How does a small protein grip a surface where exposed hydrophobic side chains lie among acidic groups and open stretches of backbone? This site on the YopX protein of Myroides odoratus poses that problem: covering the greasy groups is favorable, but polar groups stripped of water need new partners.

The target sequence is: MIQANEVRIGNWIEYDNRFFQIDTIAEVFPTLNTGEFGIGVVDWNNIKPIELTEERLLQCGFIIRTQDDDAFAEYHHNGIFFKSTVFDVTEKCSVLVIIGLGKIEVHYLHQLQNLYFALTGKELEINL

The first template, an 80-residue helical minibinder, is: DNMAIAYRFARAFNQFRDDAHADPKNVDAIMAKYEKLFLALIDQMKPKSAKDERAKRMMQKLLVRAKQMQAKIRAKVARQ

Computed backbone of the complex, before any changes:
């Protein structure tokens, strides 16, 4: 379940088992970019977050690394490291960034997009 | 109720989009078909809350966007 205050225009979401970027944010009828002059008018209740997986992180430009037979993904930008949890049979993962003594963990693609933007001022390049 | 009217509008909008892209040479006839329904649904909504008022305003904005889509598709067809 995604609420309007959790997303920005351009965030990737799932609707009807397909991936779209949010075009407009509105209380009643957000819209999705469906390509070539098209928009989709949807209900917030039918929009799902996209789970982070190995495949999704590769599509975001992450690099696969191995350590002690464990595999995970890493992305580096200007001294900021984004590291996934170790990949397992569930195929789901999260991404961590360590900031000072704290850490931030995200579980969905739109959260990763917003974290990257907050830390770098740039949009993460994603090829779904 | 008013939300049911709004959902009918949203489905009609998406159907217009799909029909217009499937048969772009006939976009003006397709819009003529759907515009009557859009206007009727907008008129049929009688807001009873602030949320209803925002929904009706969004339907009006979506009608404007549908006409913009019609114009862009018409222009694309004219270039071919």
């Amino acid at each position: 379940m995604i609420q309007a205050n959790e997303v920005r225009i351009g965030n990737w979401i799932e609707y009807d088992n397909r991936f779209f970027q949010i075009d407009t944010i509105a209380e009643v009828f957000p819209t999705l970019n469906t390509g070539e002059f098209g928009i989709g008018v949807v209900d917030w209740n039918n929009i799902k977050p996209i789970e982070l997986t190995e495949e999704r992180l590769l599509q975001c430009g992450f690099i696969i690394r191995t350590q002690d037979d464990d595999a995970f993904a890493e992305y580096h930008h200007n001294g900021i490291f984004f590291k996934s949890t170790v990949f397992d049979v569930t195929e789901k993962c999260s991404v961590l960034v360590i900031i000072g003594l704290g850490k931030i963990e995200v579980h969905y693609l739109h959260q990763l997009q917003n974290l990257y933007f907050a830390l770098t001022g740039k949009e993460l390049e994603i090829n779904l | 109720d008013n939300m049911a009217i709004a959902y009918r509008f949203a489905r009609a909008f998406n159907q217009f989009r799909d029909d217009a892209h499937a048969d772009p040479k006939n976009v003006d006839a397709i819009m003529a078909k759907y515009e009557k329904l859009f206007l009727a649904l907008i008129d049929q909504m009688k807001p009873k809350s602030a949320k209803d008022e925002r929904a009706k305003r969004m339907m009006q904005k979506l009608l404007v966007r549908a006409k913009q889509m019609q114009a862009k598709i018409r222009a694309k067809v004219a270039r071919q």

Every structure here, and every gain, loss or lack of change in binding, is estimated by computation rather than measured.

## Position 42

What happens when Ile42Leu swaps one isomer for another in binder helix 2? Predicted affinity decreases sharply. Ile42 has no steady contact with the target, yet the mutant cannot be placed reliably on it. The contacts do not explain this, and the template stays.

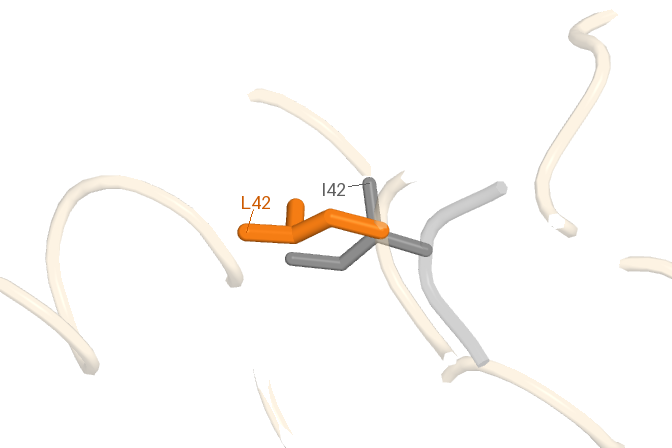
Ile42Leu, with the old side chain gray and the new one orange; target residues, blue in other close-ups, are too distant to appear. Here and below, any dashes link polar atoms that lie close in one sampled model; the discussion ignores those that don't recur across predictions.

## Position 58

Can binder helix 3 take a polar amide, through Met58Gln? Yes, the mutation is predicted to boost binding. Methionine rests against target Phe29. Glutamine keeps that contact, reaches target Ala26 and hydrogen bonds to the Phe29 backbone, although binder Ala55 eases away from target Val28. The hydrogen bond probably accounts for the gain, and this mutant becomes the template.

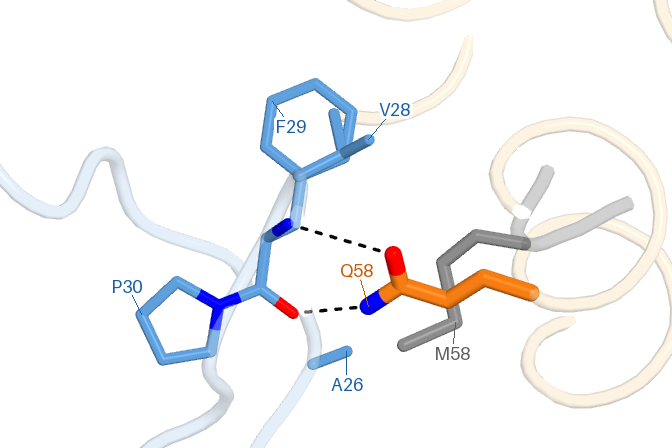
Met58Gln beside target Ala26, Val28, Phe29 and Pro30.

## Position 62

How does an aromatic ring fare one turn along, with Leu62Tyr? It is predicted to be severely damaging. Leucine sits against target Val41, whereas tyrosine yields no dependable model of the complex. Its long, rigid side chain may not fit the space, so leucine stays.

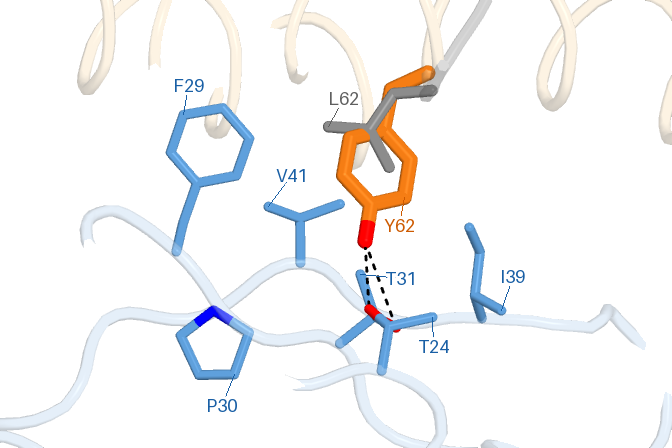
Leu62Tyr with nearby target residues, including Phe29, Ile39 and Val41.

## Position 14

What does Asn14Pro do in binder helix 1? It is expected to reduce affinity greatly and is dropped. Asparagine touches target Val41 and hydrogen bonds to its backbone. Proline cannot donate a hydrogen bond and tends to break helices, and either property could explain why no convincing complex emerges.

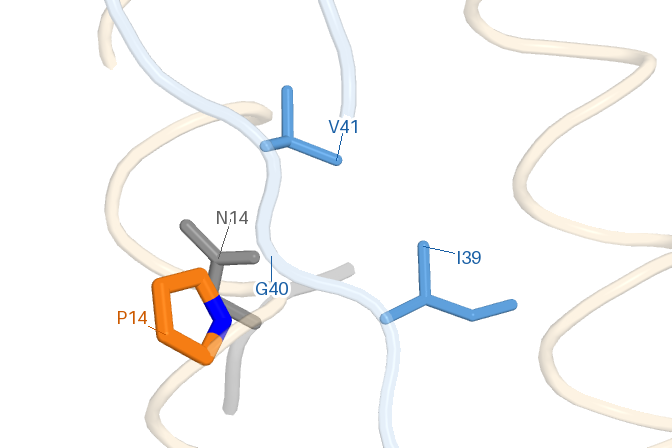
Asn14Pro near target Ile39, Gly40 and Val41.

## Positions 7 and 21

What if helix 1 takes Tyr7His and His21Gln together? Predicted affinity increases, and both join the template. Tyr7 lies against target Phe29, while histidine only grazes Phe29 and Asp43. His21 hydrogen bonds to the backbone of target Glu36, while glutamine, in this model, merely brushes Glu36 and Gly38.

These lighter contacts do not explain the gain. A new contact between binder Met69 and target Phe37 may contribute, but neither mutation can be credited alone.

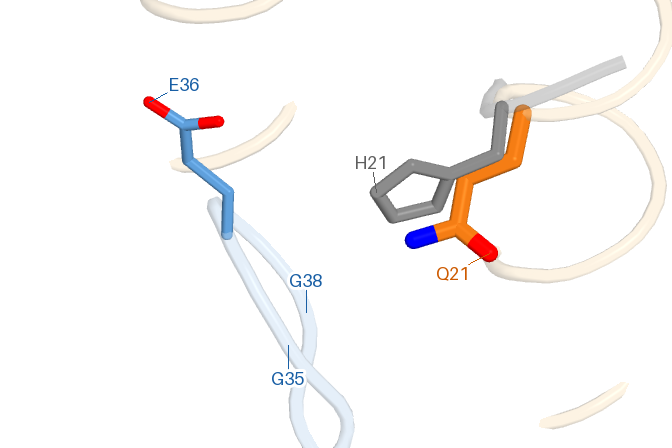
His21Gln near target Gly35, Glu36 and Gly38.

## Positions 3 and 13

Can helix 1 gain a ring through Met3Phe while losing one through Phe13Thr? The pair is predicted to diminish binding greatly and is not kept. In the template, Met3 meets target Val28, and Phe13 covers target Ile39 and Val41. The mutant has no reliable bound position. Threonine may be too small and polar to replace that cover, though the new phenylalanine could also be responsible.

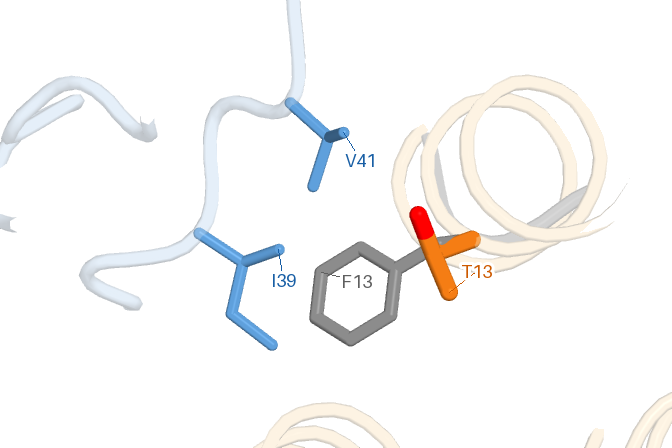
Phe13Thr beside target Ile39 and Val41.

## Position 10

What follows when Ala10Trp puts the largest side chain into helix 1? Predicted affinity decreases steeply, so alanine remains. Its methyl group nestles against target Phe29 and Val41. With tryptophan the binder's placement becomes uncertain, suggesting that the helix lies too close to the target here to admit such bulk.

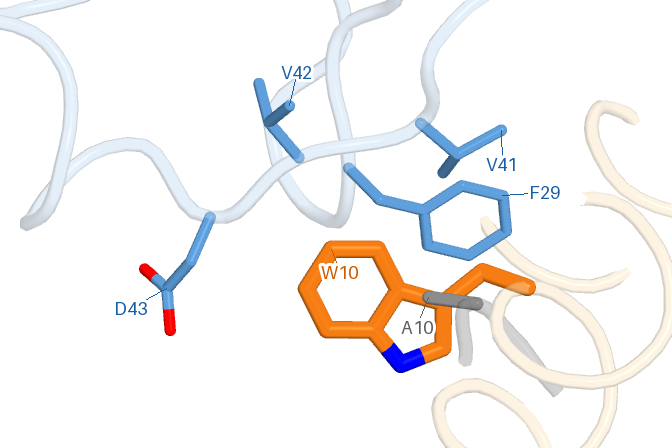
Ala10Trp with target Phe29, Val41, Val42 and Asp43.

## Position 69

And if Met69Gly removes a side chain from helix 3? This is predicted to be highly damaging, and methionine is retained. It lies across target Phe37 and Gly38, while the glycine mutant gives no trustworthy complex. Lost hydrophobic contact and a floppier helix are both plausible causes.

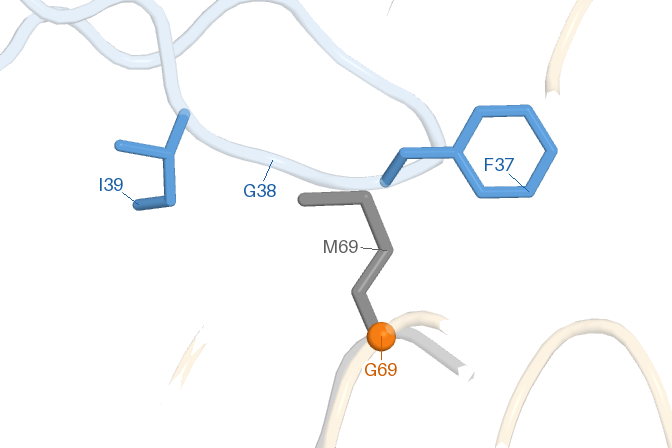
Met69Gly beside target Phe37, Gly38 and Ile39.

## Position 55

Does helix 3 have room for Ala55Leu? The mutation is expected to enhance affinity greatly, and it enters the template. Alanine hardly reaches target Val28, whereas leucine settles against both Val28 and Phe29. The longer side chain probably fills a gap and shields this hydrophobic loop from water. Compare binder Ala10, which is already in close contact: the value of extra bulk seems to depend on the space available.

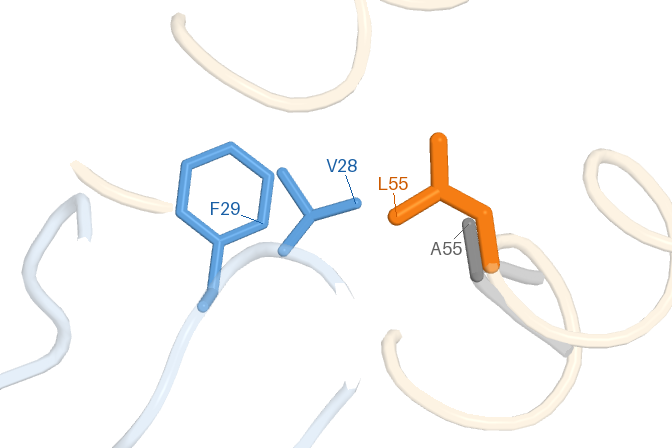
Ala55Leu next to target Val28 and Phe29.

## Position 65

What comes of removing a charge from helix 3 with Arg65Asn? Predicted affinity decreases. Both side chains touch target Ile39, but only arginine forms a salt bridge with target Asp23. Losing that pairing is the likely cost of the short, neutral amide, and arginine stays.

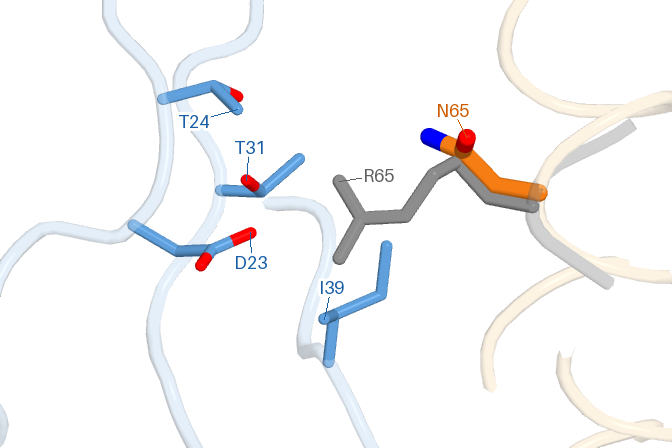
Arg65Asn with target Asp23, Thr24, Thr31 and Ile39.

## Position 60

Does adding a charge to the same helix, through Gln60Arg, matter? Predicted affinity is about the same. Neither side chain holds a contact with the target, so the charge presumably finds no partner. The template keeps glutamine.

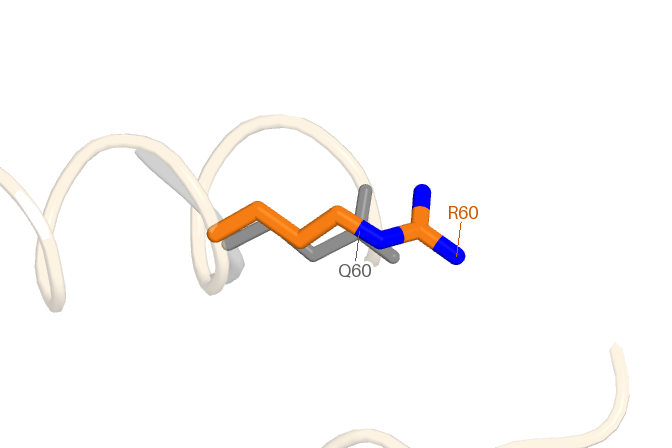
Gln60Arg, with no target residue close enough to draw.

## Positions 40 and 60

What if Ala40Lys in helix 2 accompanies Gln60Arg? The pair is predicted to be tolerated, with no clear gain, and is not adopted. Neither position engages the target steadily before or after, suggesting that positive charge away from the interface does little, even with an acidic site.

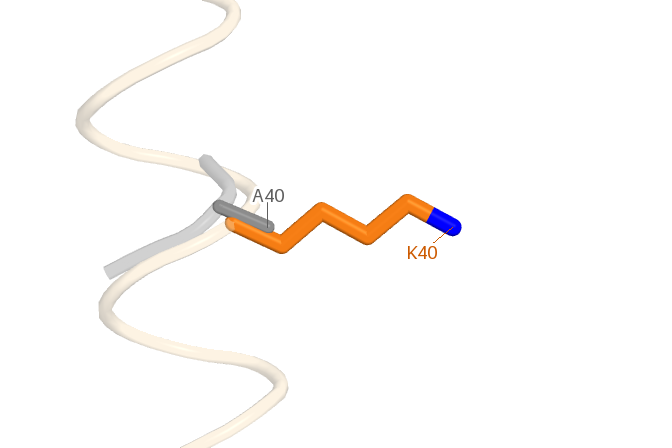
Ala40Lys, with no target residue within drawing range.

## Positions 6 and 21

How does helix 1 respond to Ala6Asp with Gln21Thr? Together they are expected to reduce affinity substantially, and the template stands. Gln21 now hydrogen bonds to the backbone of target Gly35 and Glu36, and the shorter threonine loses that hold. Aspartate touches target Phe29 as alanine does, but sets a charge against a nonpolar ring. Either change could be costly.

Elsewhere, binder Leu55 loses target Phe29. Binder Ile73 gains contact with target Phe37, and binder Lys76 forms a salt bridge with target Glu36, apparently without compensating.

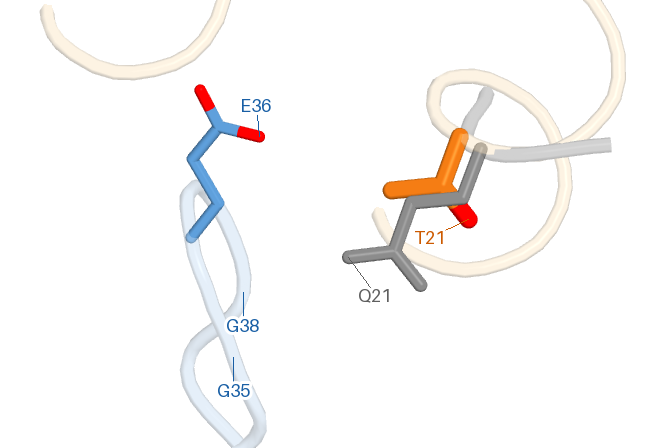
Gln21Thr near target Gly35, Glu36 and Gly38.

## Positions 60 and 61

What about shifting a charge along helix 3, with Gln60Arg and Lys61Gln? Predicted binding is essentially unchanged, and neither is carried forward. Old and new side chains alike lack lasting target contacts, which fits the neutral result.

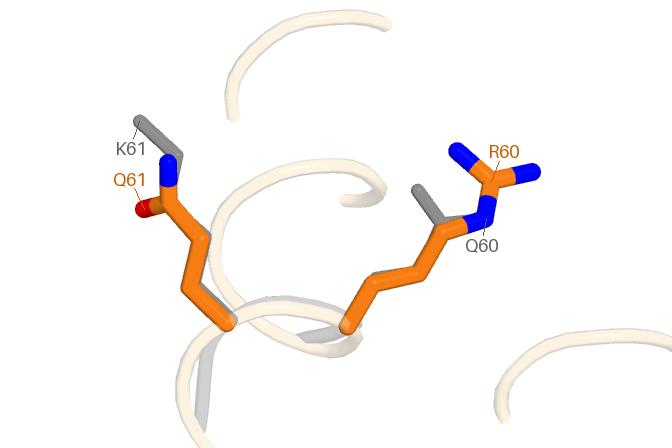
Gln60Arg and Lys61Gln, with no target residue near enough to show.

## Positions 6 and 51

Where does Ala6Lys in helix 1, paired with Lys51Ile in helix 3, lead? It is predicted to diminish binding severely, and both are discarded. Lys6 keeps alanine's contact with target Phe29, reaches Val28 and forms a salt bridge with Asp43. Lys51 leans on target Glu27, while isoleucine only skims Glu27 and Val28.

Binder Arg17 gains target Thr34, but binder Met3 and His7 lose target Val28 and Phe29, respectively. Disturbed packing may outweigh the new salt bridge, though the effects of the two mutations cannot be separated.

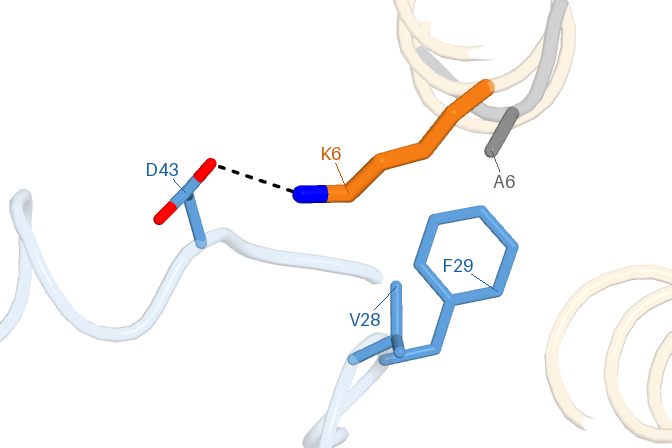
Ala6Lys with target Val28, Phe29 and Asp43.

## Position 48

Does Lys48Arg, in a binder loop, make a difference? It is predicted to be tolerated, with affinity much as before. The charge is conserved and neither residue steadily touches the target. Lysine stays.

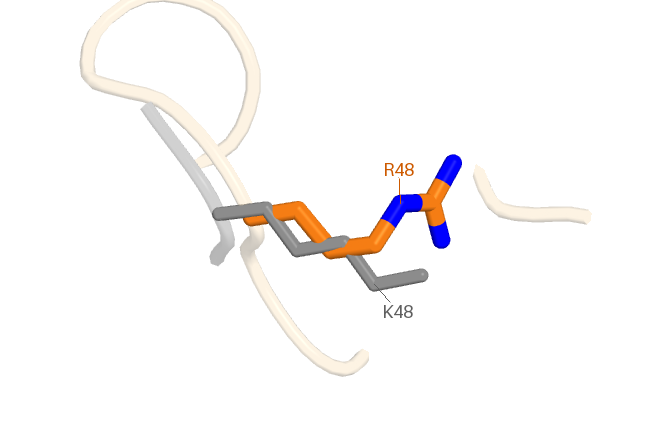
Lys48Arg, with no target residue close enough to appear.

## What this target wants

The best design carries Tyr7His, His21Gln, Ala55Leu and Met58Gln. Its interface is modelled with confidence, and its predicted affinity is far above that of the start.

Its sequence is: DNMAIAHRFARAFNQFRDDAQADPKNVDAIMAKYEKLFLALIDQMKPKSAKDERLKRQMQKLLVRAKQMQAKIRAKVARQ

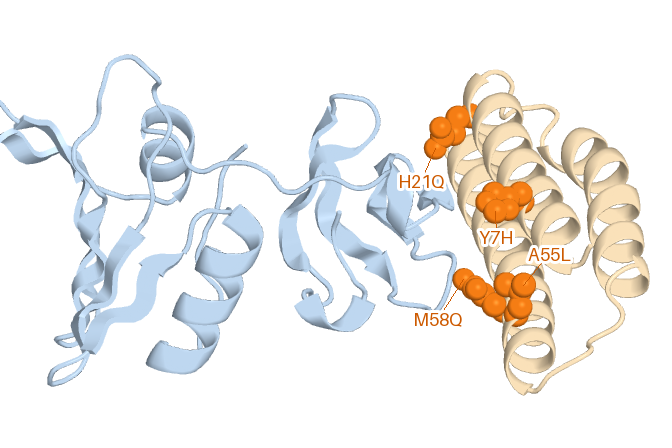
The final complex, with the target pale blue, the binder pale orange and the side chains that differ from the start as orange spheres.

The predictions favor closely fitted hydrophobic cover from binder helices 1 and 3. That means leucine at 55 against target Val28 and Phe29, leucine at 62 against target Val41, and methionine at 69 against target Phe37. A small side chain suits position 10. Paired mutations suggest, less firmly, keeping alanine at 6 and phenylalanine at 13.

Around these, they favor polar side chains that reach specific partners. Binder Asn14 and Gln58, and probably Gln21, serve as hydrogen-bond partners for the target backbone, while binder Arg65 pairs with target Asp23. In the final model, binder His7 also bonds to target Asp43, binder Arg17 to the backbone of target Ile39, and binder Arg54 to target Glu27, though none is tested alone.

They disfavor large rings at 10 and 62, proline at 14, glycine at 69 and loss of the charge at 65. Extra positive charge away from the interface brings no predicted benefit, and Ile42Leu warns that even a conservative change outside it can be costly.